Engineer: The surface our antibody Fv covers on this DUF1064 domain-containing protein is a patch of strands, with a helix and loops alongside. Numbering runs sequentially along each chain.

Target: MRANTLLALGRLKPGQMNKTETAYRDHLRALKAAGEVLDFRFEAITLKLAQDLRYTPDFFVLKPDGSIEFHEVKGSRAIFRDDAKAKCKMCAQLNQWATLIVVYPRRKKDGGGWEYETFEPSNLW

Starting design: VH: EVQLVESGGGLIQPGGSLRLSCAASGLTISDYYMHWVRQAPGKGLEWVSVLDDDGDTRYADSVKGRFTISRNNSKNTLYLQMNSLRAEDTAIYYCARDVAIVLDSWGQGTLVTVSS VL: DIQMTQSPSSVSASVGDRVTITCRASQGIAFLLAWYQQKPGKAPQLLIYAASTLHSGVPPRFSGSGSGTDFTLTITSLQPEDFASYYCQQSLSSYPWTFGGGTKVEIK

Predicted structure:
Amino acid sequence: MRANTLLALGRLKPGQMNKTETAYRDHLRALKAAGEVLDFRFEAITLKLAQDLRYTPDFFVLKPDGSIEFHEVKGSRAIFRDDAKAKCKMCAQLNQWATLIVVYPRRKKDGGGWEYETFEPSNLW
Amino acid sequence: EVQLVESGGGLIQPGGSLRLSCAASGLTISDYYMHWVRQAPGKGLEWVSVLDDDGDTRYADSVKGRFTISRNNSKNTLYLQMNSLRAEDTAIYYCARDVAIVLDSWGQGTLVTVSS
Amino acid sequence: DIQMTQSPSSVSASVGDRVTITCRASQGIAFLLAWYQQKPGKAPQLLIYAASTLHSGVPPRFSGSGSGTDFTLTITSLQPEDFASYYCQQSLSSYPWTFGGGTKVEIK
């Protein structure tokens, strides 16, 4: 068990979802109705990654087995730049009590739905 | 300046019904998960029900089938309809706002007494 | 359901004392635990969230620690206004939400 040194307050009022986030929220609603997700919250928790560096994942997701996931929604891989990837890697390393997943919409021509990229903590030294 | 004000409590006989109201100001209740939490005299806190921002509901097993949480968005008011009341439902009932998975604002409570 | 076991159920203390309250969850809840303070005749008020983050306006003599299943609330120099009941609550979003049984802090 690792001491939790990265506690940050959640937002008092959730921000406004963009179109892609709204589509993913609707997907999570369907998963919740089907029992594949127990609950989810938009922008529920802000994590302190370093001094003056905060990160608020788009969705907090509670799975049926009790595990916690953070889902970060991006409109495309082109928007997911190296600086944002560094934040996600840092988040995954510092918050190993949860799983960080980046989510992309799959284009209709490619079958639609969602693509997932899991950010694993570095476990090798 | 967030304010939650409960009303509608009172003395009722077993089997009776009451509807509690929670009038909100300084917040739009449909933007948040809203909860009812109760406290029997001299006892601890017991979660009763939640209404999420999508309108979905959950209930404690002890009240499931008898209590209904709802809201009226134009009146910015949360409700708890309590039917088939029992002596063990005697408590102060609080409404509370859920922000970031915590209850950051609570009303003052309204007392419900179920007694013969 | 997640059971929250809180101890002690009461403590008698003097102004200036250090008071420690513990809370144990029946299964892991990471750091998703809140503490509430309830003064006599009043509604509960949020004190600490995410196990150790002070809510706005809470004096620094209050602190929280722990993760997983074992959590602690500490008041480092008890003041007259701190005589109240304290409740922990698991905030994992898994319903039902559950509270500890409470700890009453009383004047010795």

How does the antibody sit there?

Analyst: All structures and outcomes here are computed, with nothing made or measured. I mark binder residues HC or LC for the heavy or light chain; unmarked residues are the target's. HC D52, HC D54 and HC D98 form salt bridges with K32, R29 and R41, respectively, while the LC covers hydrophobic F60, I68 and W97.

Engineer: What happens with HC Y32F + HC D98E + HC A100G + LC L32Q?

Analyst: In that order, the original residues contact K13, R41, A44 and F60. The design comes out far behind the start in the prediction, with no reliable pose. Lengthening the acid and putting a polar group beside F60 may both hurt. The start remains the incumbent, the best design so far and the base for further changes.

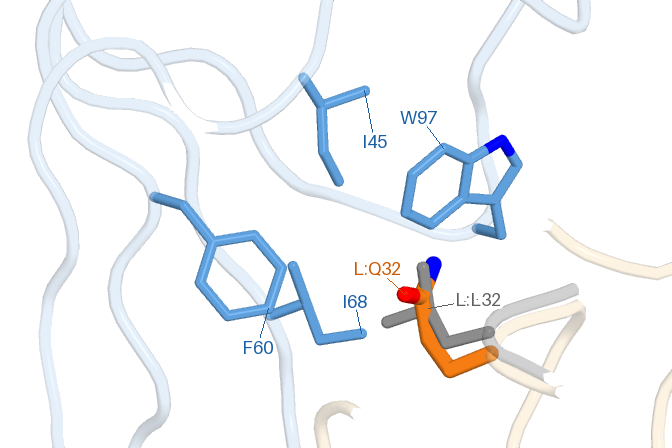
LC L32Q is laid onto the earlier pose near I45, F60, I68 and W97, with the old side chain gray, the new orange and the target blue. Only one of the repeated predictions is pictured each time, with dashes for its possible hydrogen bonds; only those that persist from model to model count as bonds in the text.

Engineer: And HC Y32N + LC Y49N?

Analyst: HC Y32 rests against K13, and the framework residue LC Y49 grazes A8 and L9. This is a poorer predicted binder. Its placement is uncertain, but small amides may fail to cover what the rings do.

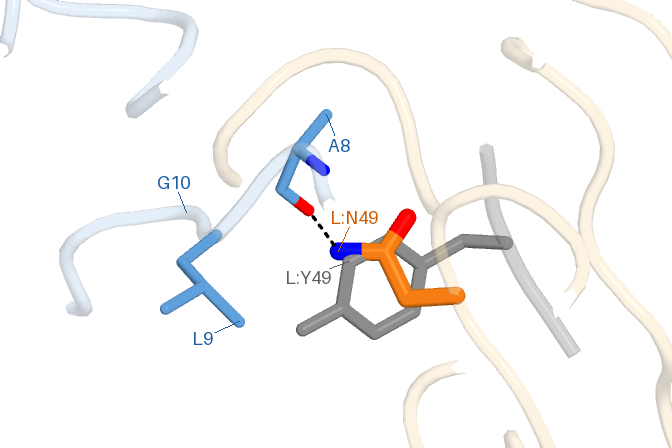
LC Y49N appears beside A8, L9 and G10.

Engineer: What about LC T53N + LC S93G?

Analyst: The threonine brushes L7 and A8, and the serine brushes L62. The pair comes out ahead in the prediction and becomes the incumbent. LC N53 and LC G93 only skim L7 and L62, so the contacts don't explain the gain.

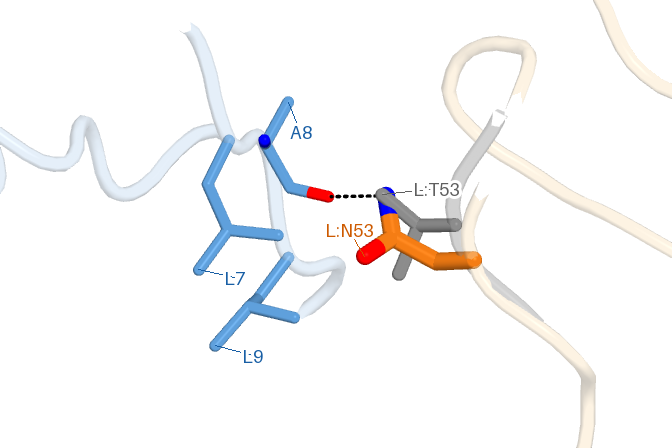
LC T53N is shown with L7, A8 and L9.

Engineer: How does HC Y33L + LC L32P + LC Y95F fare?

Analyst: Both tyrosines hydrogen-bond to D39. HC Y33 also bonds to the F40 backbone and lies against R41, while LC L32 meets W97. The design is expected to be a much weaker binder and has no dependable pose. Removing both hydroxyls may leave D39 short of partners, and proline could distort CDR-L1.

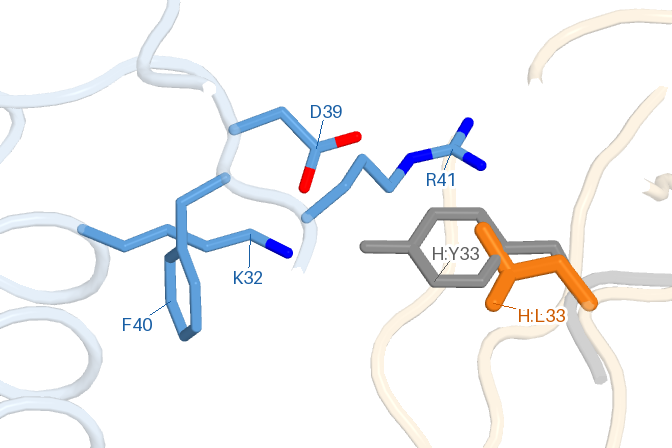
HC Y33L is overlaid on the earlier pose near K32, D39, F40 and R41.

Engineer: And HC D98Y + HC V99Q?

Analyst: The aspartate pairs with R41, and the valine lightly touches G10 and R11. Together the changes are predicted to be very harmful. No clear pose emerges, but losing the negative charge opposite R41 is a plausible cause.

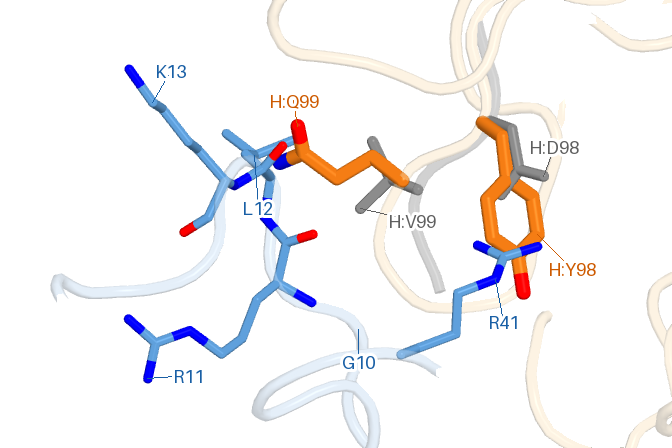
HC D98Y + HC V99Q is overlaid on the earlier pose near G10, R11, L12 and R41.

Engineer: What does HC Y33W + HC D53E + HC A100S + HC I101F do?

Analyst: HC Y33 bonds to D39 and F40, and HC D53 has no steady partner. HC A100 grazes G10, R41 and A44, while HC I101 sits against R41 and F60. This is a better predicted binder, and all four changes carry forward.

HC F101 spreads across R41, A44, I45 and F60, and HC S100 hydrogen-bonds to the G10 and A44 backbones. HC W33 leans on R41 without the tyrosine's bonds, and HC E53 brushes P14. Elsewhere, CDR-H2 salt bridges rearrange and LC Y95 loses its D39 bond. Fuller hydrophobic packing and a small hydroxyl reaching the backbone may outweigh the losses, though no change is isolated.

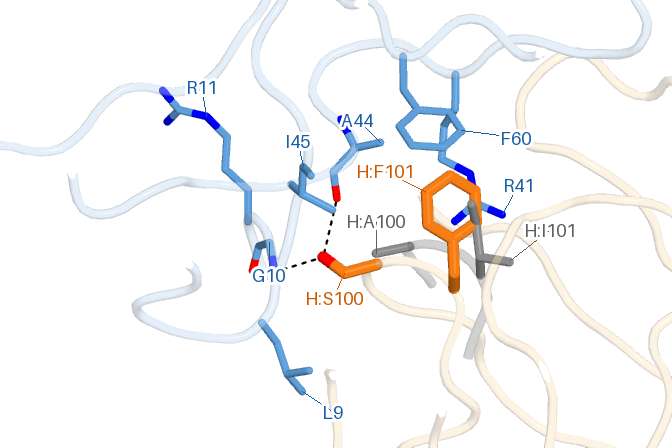
HC A100S + HC I101F is shown among G10, R41, A44, I45 and F60.

Engineer: What about HC D98N + HC F101Y?

Analyst: HC D98 holds its salt bridge to R41, and HC F101 covers the patch just described. The prediction puts this design far behind, without a trustworthy pose. Neutralizing the acid could be costly, as could burying a hydroxyl among hydrophobic residues.

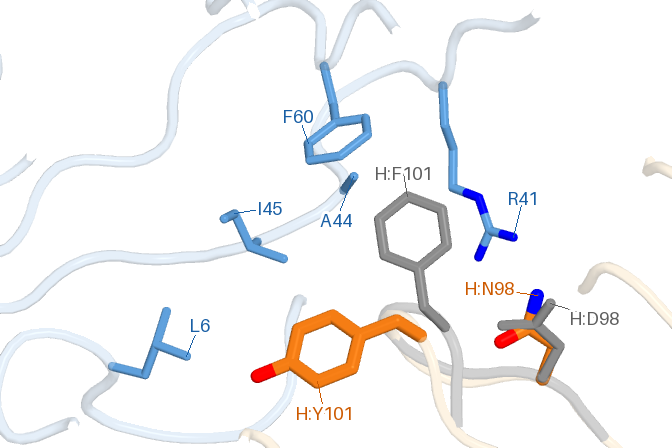
HC D98N + HC F101Y is laid onto the earlier pose near R41, A44, I45 and F60.

Engineer: And HC Y32R + HC D54N + LC S94T?

Analyst: HC Y32 lies along L12 and K13, bonding to the L12 backbone. HC D54 pairs with R25 and R29, and LC S94 skims L62. The design is expected to be a stronger binder and takes over as incumbent.

LC T94 now presses against L62, and LC L32 shifts from F60 to W97. HC N54 hydrogen-bonds to R25, while HC R32 only grazes L12 through P14. Threonine's extra methyl may suit the leucine, but with several polar contacts lost, the explanation is incomplete.

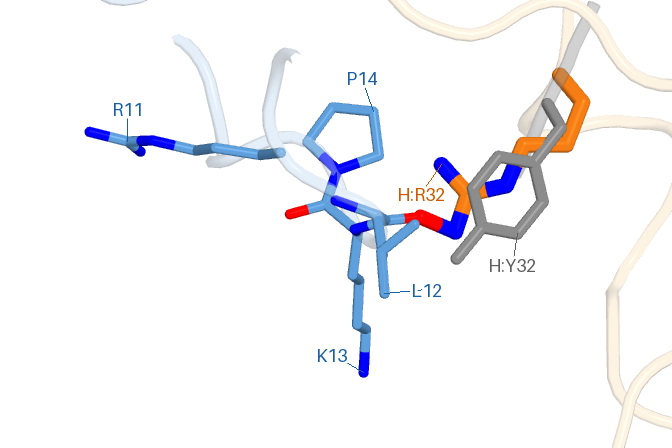
HC Y32R appears beside R11, L12, K13 and P14.

Engineer: How about HC R58K + HC D104E + LC N53G + LC L92F?

Analyst: HC R58 bonds to the L38 backbone despite the nearby positive K32. HC D104 has no regular contact, LC N53 brushes L6 and L7, and LC L92 rests on I68. This comes out behind in the prediction. LC F92 still meets I68, but the other three make no steady contact, the pose shifts, and LC Y95 leaves D39. The lost hydrogen bonds may be responsible.

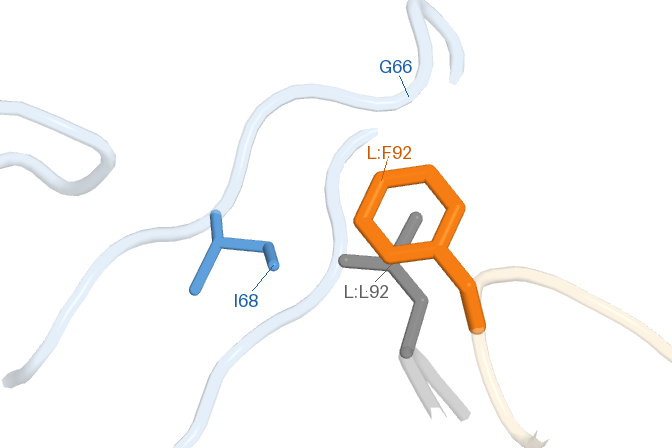
LC L92F is shown with G66 and I68.

Engineer: What comes of HC N54H + HC R97N?

Analyst: HC N54 bonds to R25, and HC R97 has no consistent target partner. The result is a poorer predicted binder. The histidine lies against R25 without that bond, HC N97 stays unengaged, and LC Y95 again loses D39. Possibly HC R97 supports the loop's shape from within.

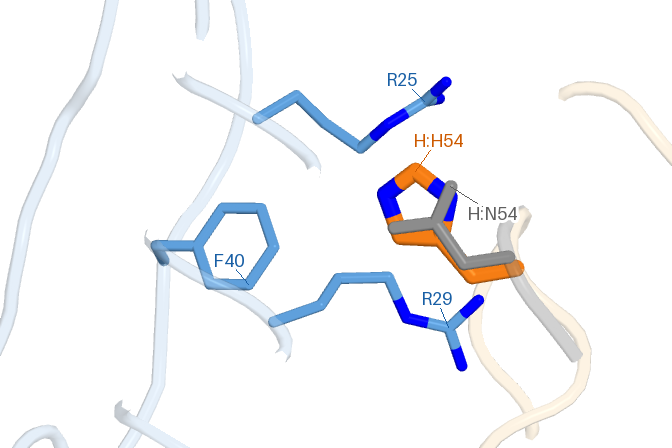
HC N54H appears near R25, R29 and F40.

Engineer: And HC R32H + HC R97K + HC F101L + LC F31H?

Analyst: The arginines have little or no target contact, whereas HC F101 spans R41, A44, I45 and F60, and LC F31 meets W97. A much weaker binder is expected. HC L101 keeps only F60, LC H31 merely brushes N4, and neither arginine replacement engages. Losing both phenyl rings' packing is the likely cost.

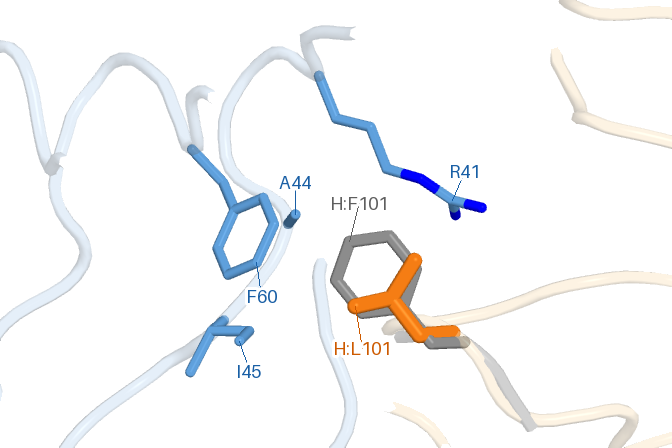
HC F101L is shown against R41, A44, I45 and F60.

Engineer: What happens with HC W33Y + HC R58Y + HC S100L + HC F101W?

Analyst: HC W33 covers D39 and R41, HC R58 and HC S100 bond to the L38 and A44 backbones, respectively, and HC F101 occupies its usual patch. The design falls far behind in the prediction.

In a shifted pose, HC L100 takes over A44, I45 and F60, while HC W101 reaches D39, L62 and I68. HC Y33 keeps R41, but both backbone bonds disappear. Two enlarged neighbors may crowd the site, displacing the antibody even as they touch more of the target.

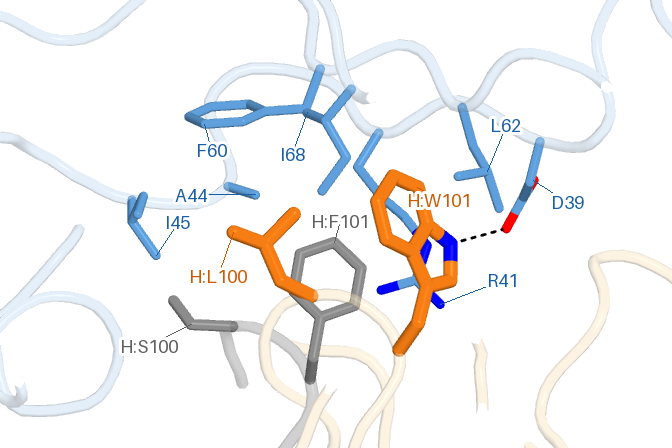
HC S100L + HC F101W appears among D39, R41, A44, I45, F60, L62 and I68.

Engineer: How does HC R32Q + HC D98N fare?

Analyst: The arginine skims L12 through P14, and the aspartate pairs with R41. This is a far poorer predicted binder. HC Q32 grazes L12, and HC N98 still hydrogen-bonds to R41. That suggests a neutral bond cannot replace the salt bridge, although the charge lost at HC 32 may also matter.

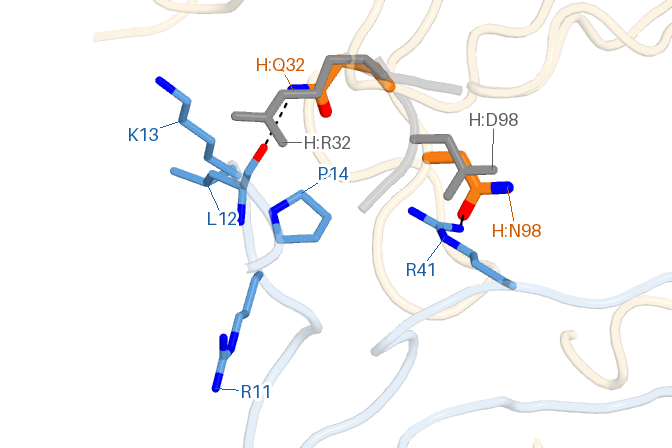
HC R32Q + HC D98N is shown with L12, K13, P14 and R41.

Engineer: And HC R32K + LC L92R?

Analyst: HC R32 has those same light contacts, and LC L92 sits on I68. The pair is predicted to be helpful and joins the incumbent. HC K32 just brushes L12, while LC R92 keeps I68 and adds a hydrogen bond to the G66 backbone. Arginine may fit because its hydrocarbon stem stands in for leucine while its tip reaches a carbonyl.

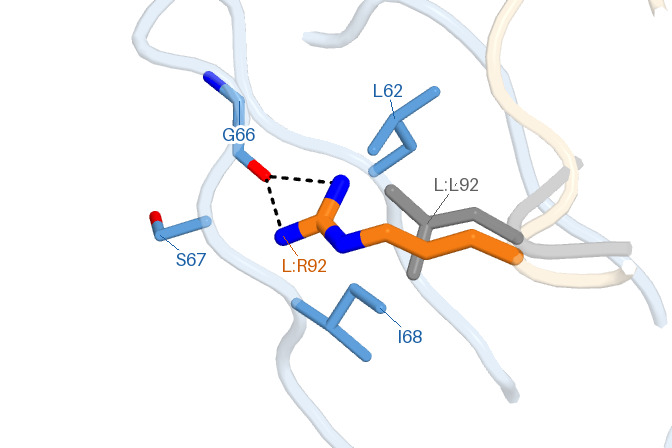
LC L92R appears beside L62, G66, S67 and I68.

Engineer: What about HC S100P + LC G93D?

Analyst: HC S100 touches L9 and bonds to the G10 and A44 backbones, and LC G93 grazes L62. The design comes out far behind in the prediction. Proline rests against R41 and A44 but cannot donate hydrogen bonds, and the aspartate brings a charge near hydrophobic L38 and L62. Either could contribute.

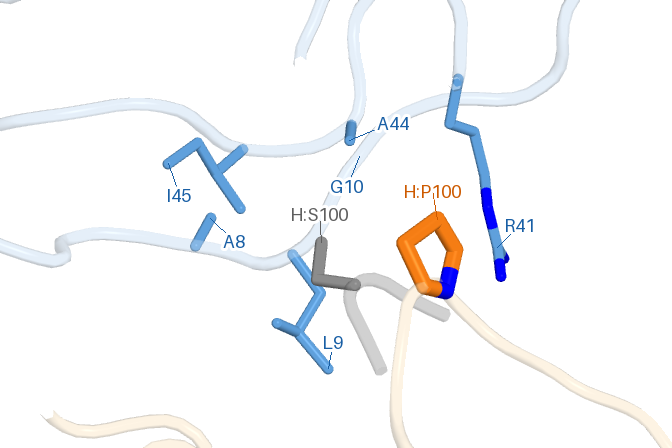
HC S100P is shown among L9, G10, R41 and A44.

Engineer: What does HC R58P + HC S100G + LC Y49F + LC R92H do?

Analyst: HC R58, HC S100 and LC R92 all bond to the target's backbone, and LC Y49 lies against L7 and L9. The combination is predicted to be very harmful, and its pose is unresolved. Proline and glycine remove side-chain hydrogen-bond donors and histidine has less reach, which may account for it.

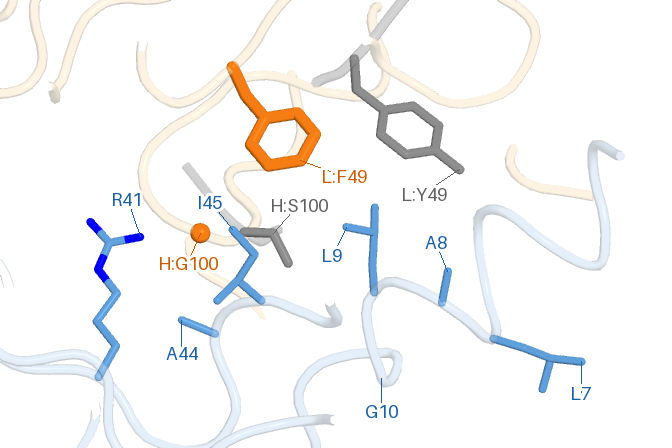
HC S100G + LC Y49F appears with L7, L9, G10 and A44.

Engineer: And HC V99I + LC A30V?

Analyst: HC V99 contacts L9 and G10, and LC A30 contacts W97. The design comes out about level in the prediction, so the incumbent stays. HC I99 additionally reaches L12 and LC V30 keeps W97, but LC F31 loses T5 and LC L32 loses W97. The gains and losses may cancel.

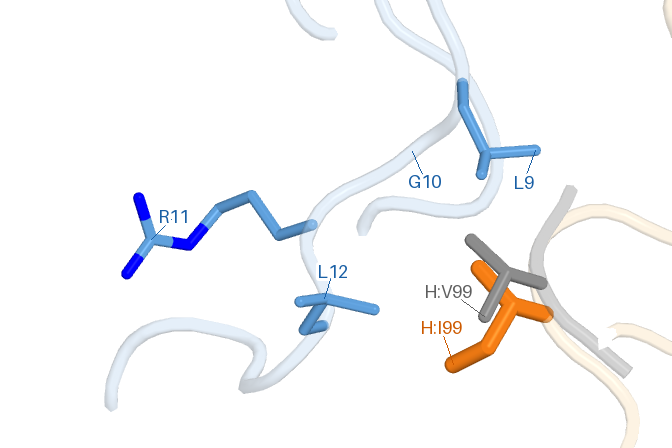
HC V99I is shown beside L9, G10, R11 and L12.

Engineer: Which design is best overall?

Analyst: The incumbent, a far better predicted binder than the start, with a confidently modelled interface. It carries HC Y32K + HC Y33W + HC D53E + HC D54N + HC A100S + HC I101F + LC T53N + LC L92R + LC S93G + LC S94T.

Its sequence is: VH: EVQLVESGGGLIQPGGSLRLSCAASGLTISDKWMHWVRQAPGKGLEWVSVLDENGDTRYADSVKGRFTISRNNSKNTLYLQMNSLRAEDTAIYYCARDVSFVLDSWGQGTLVTVSS VL: DIQMTQSPSSVSASVGDRVTITCRASQGIAFLLAWYQQKPGKAPQLLIYAASNLHSGVPPRFSGSGSGTDFTLTITSLQPEDFASYYCQQSRGTYPWTFGGGTKVEIK

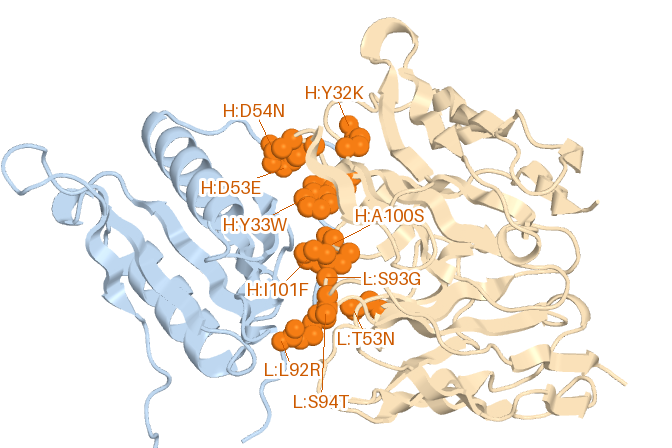
The whole final complex shows the target in pale blue and the binder in pale orange, with side chains that differ from the start as orange spheres.

Engineer: So what does this target want from a binder?

Analyst: The changes come in groups, so preferences at single positions are inferences. In CDR-H3, the predictions favor aspartate at HC 98 opposite R41, a small hydrogen-bond donor at HC 100 for the G10 and A44 backbones, and phenylalanine at HC 101 across R41, A44, I45 and F60.

Around that center, they favor an aromatic ring at HC 33 over D39 and R41, tyrosine at LC 95 for D39, and acids at HC 52 and HC 56 for K32. Arginines at HC 58 and LC 92 reach the target's backbone, hydrophobic residues at LC 30 to 32 cover W97, and HC V99 and LC Y49 cover L9.

The predictions disfavor designs that replace HC D98, put glycine, proline or leucine at HC 100, make HC F101 smaller, larger or more polar, or bring polar side chains into LC 31 or LC 32.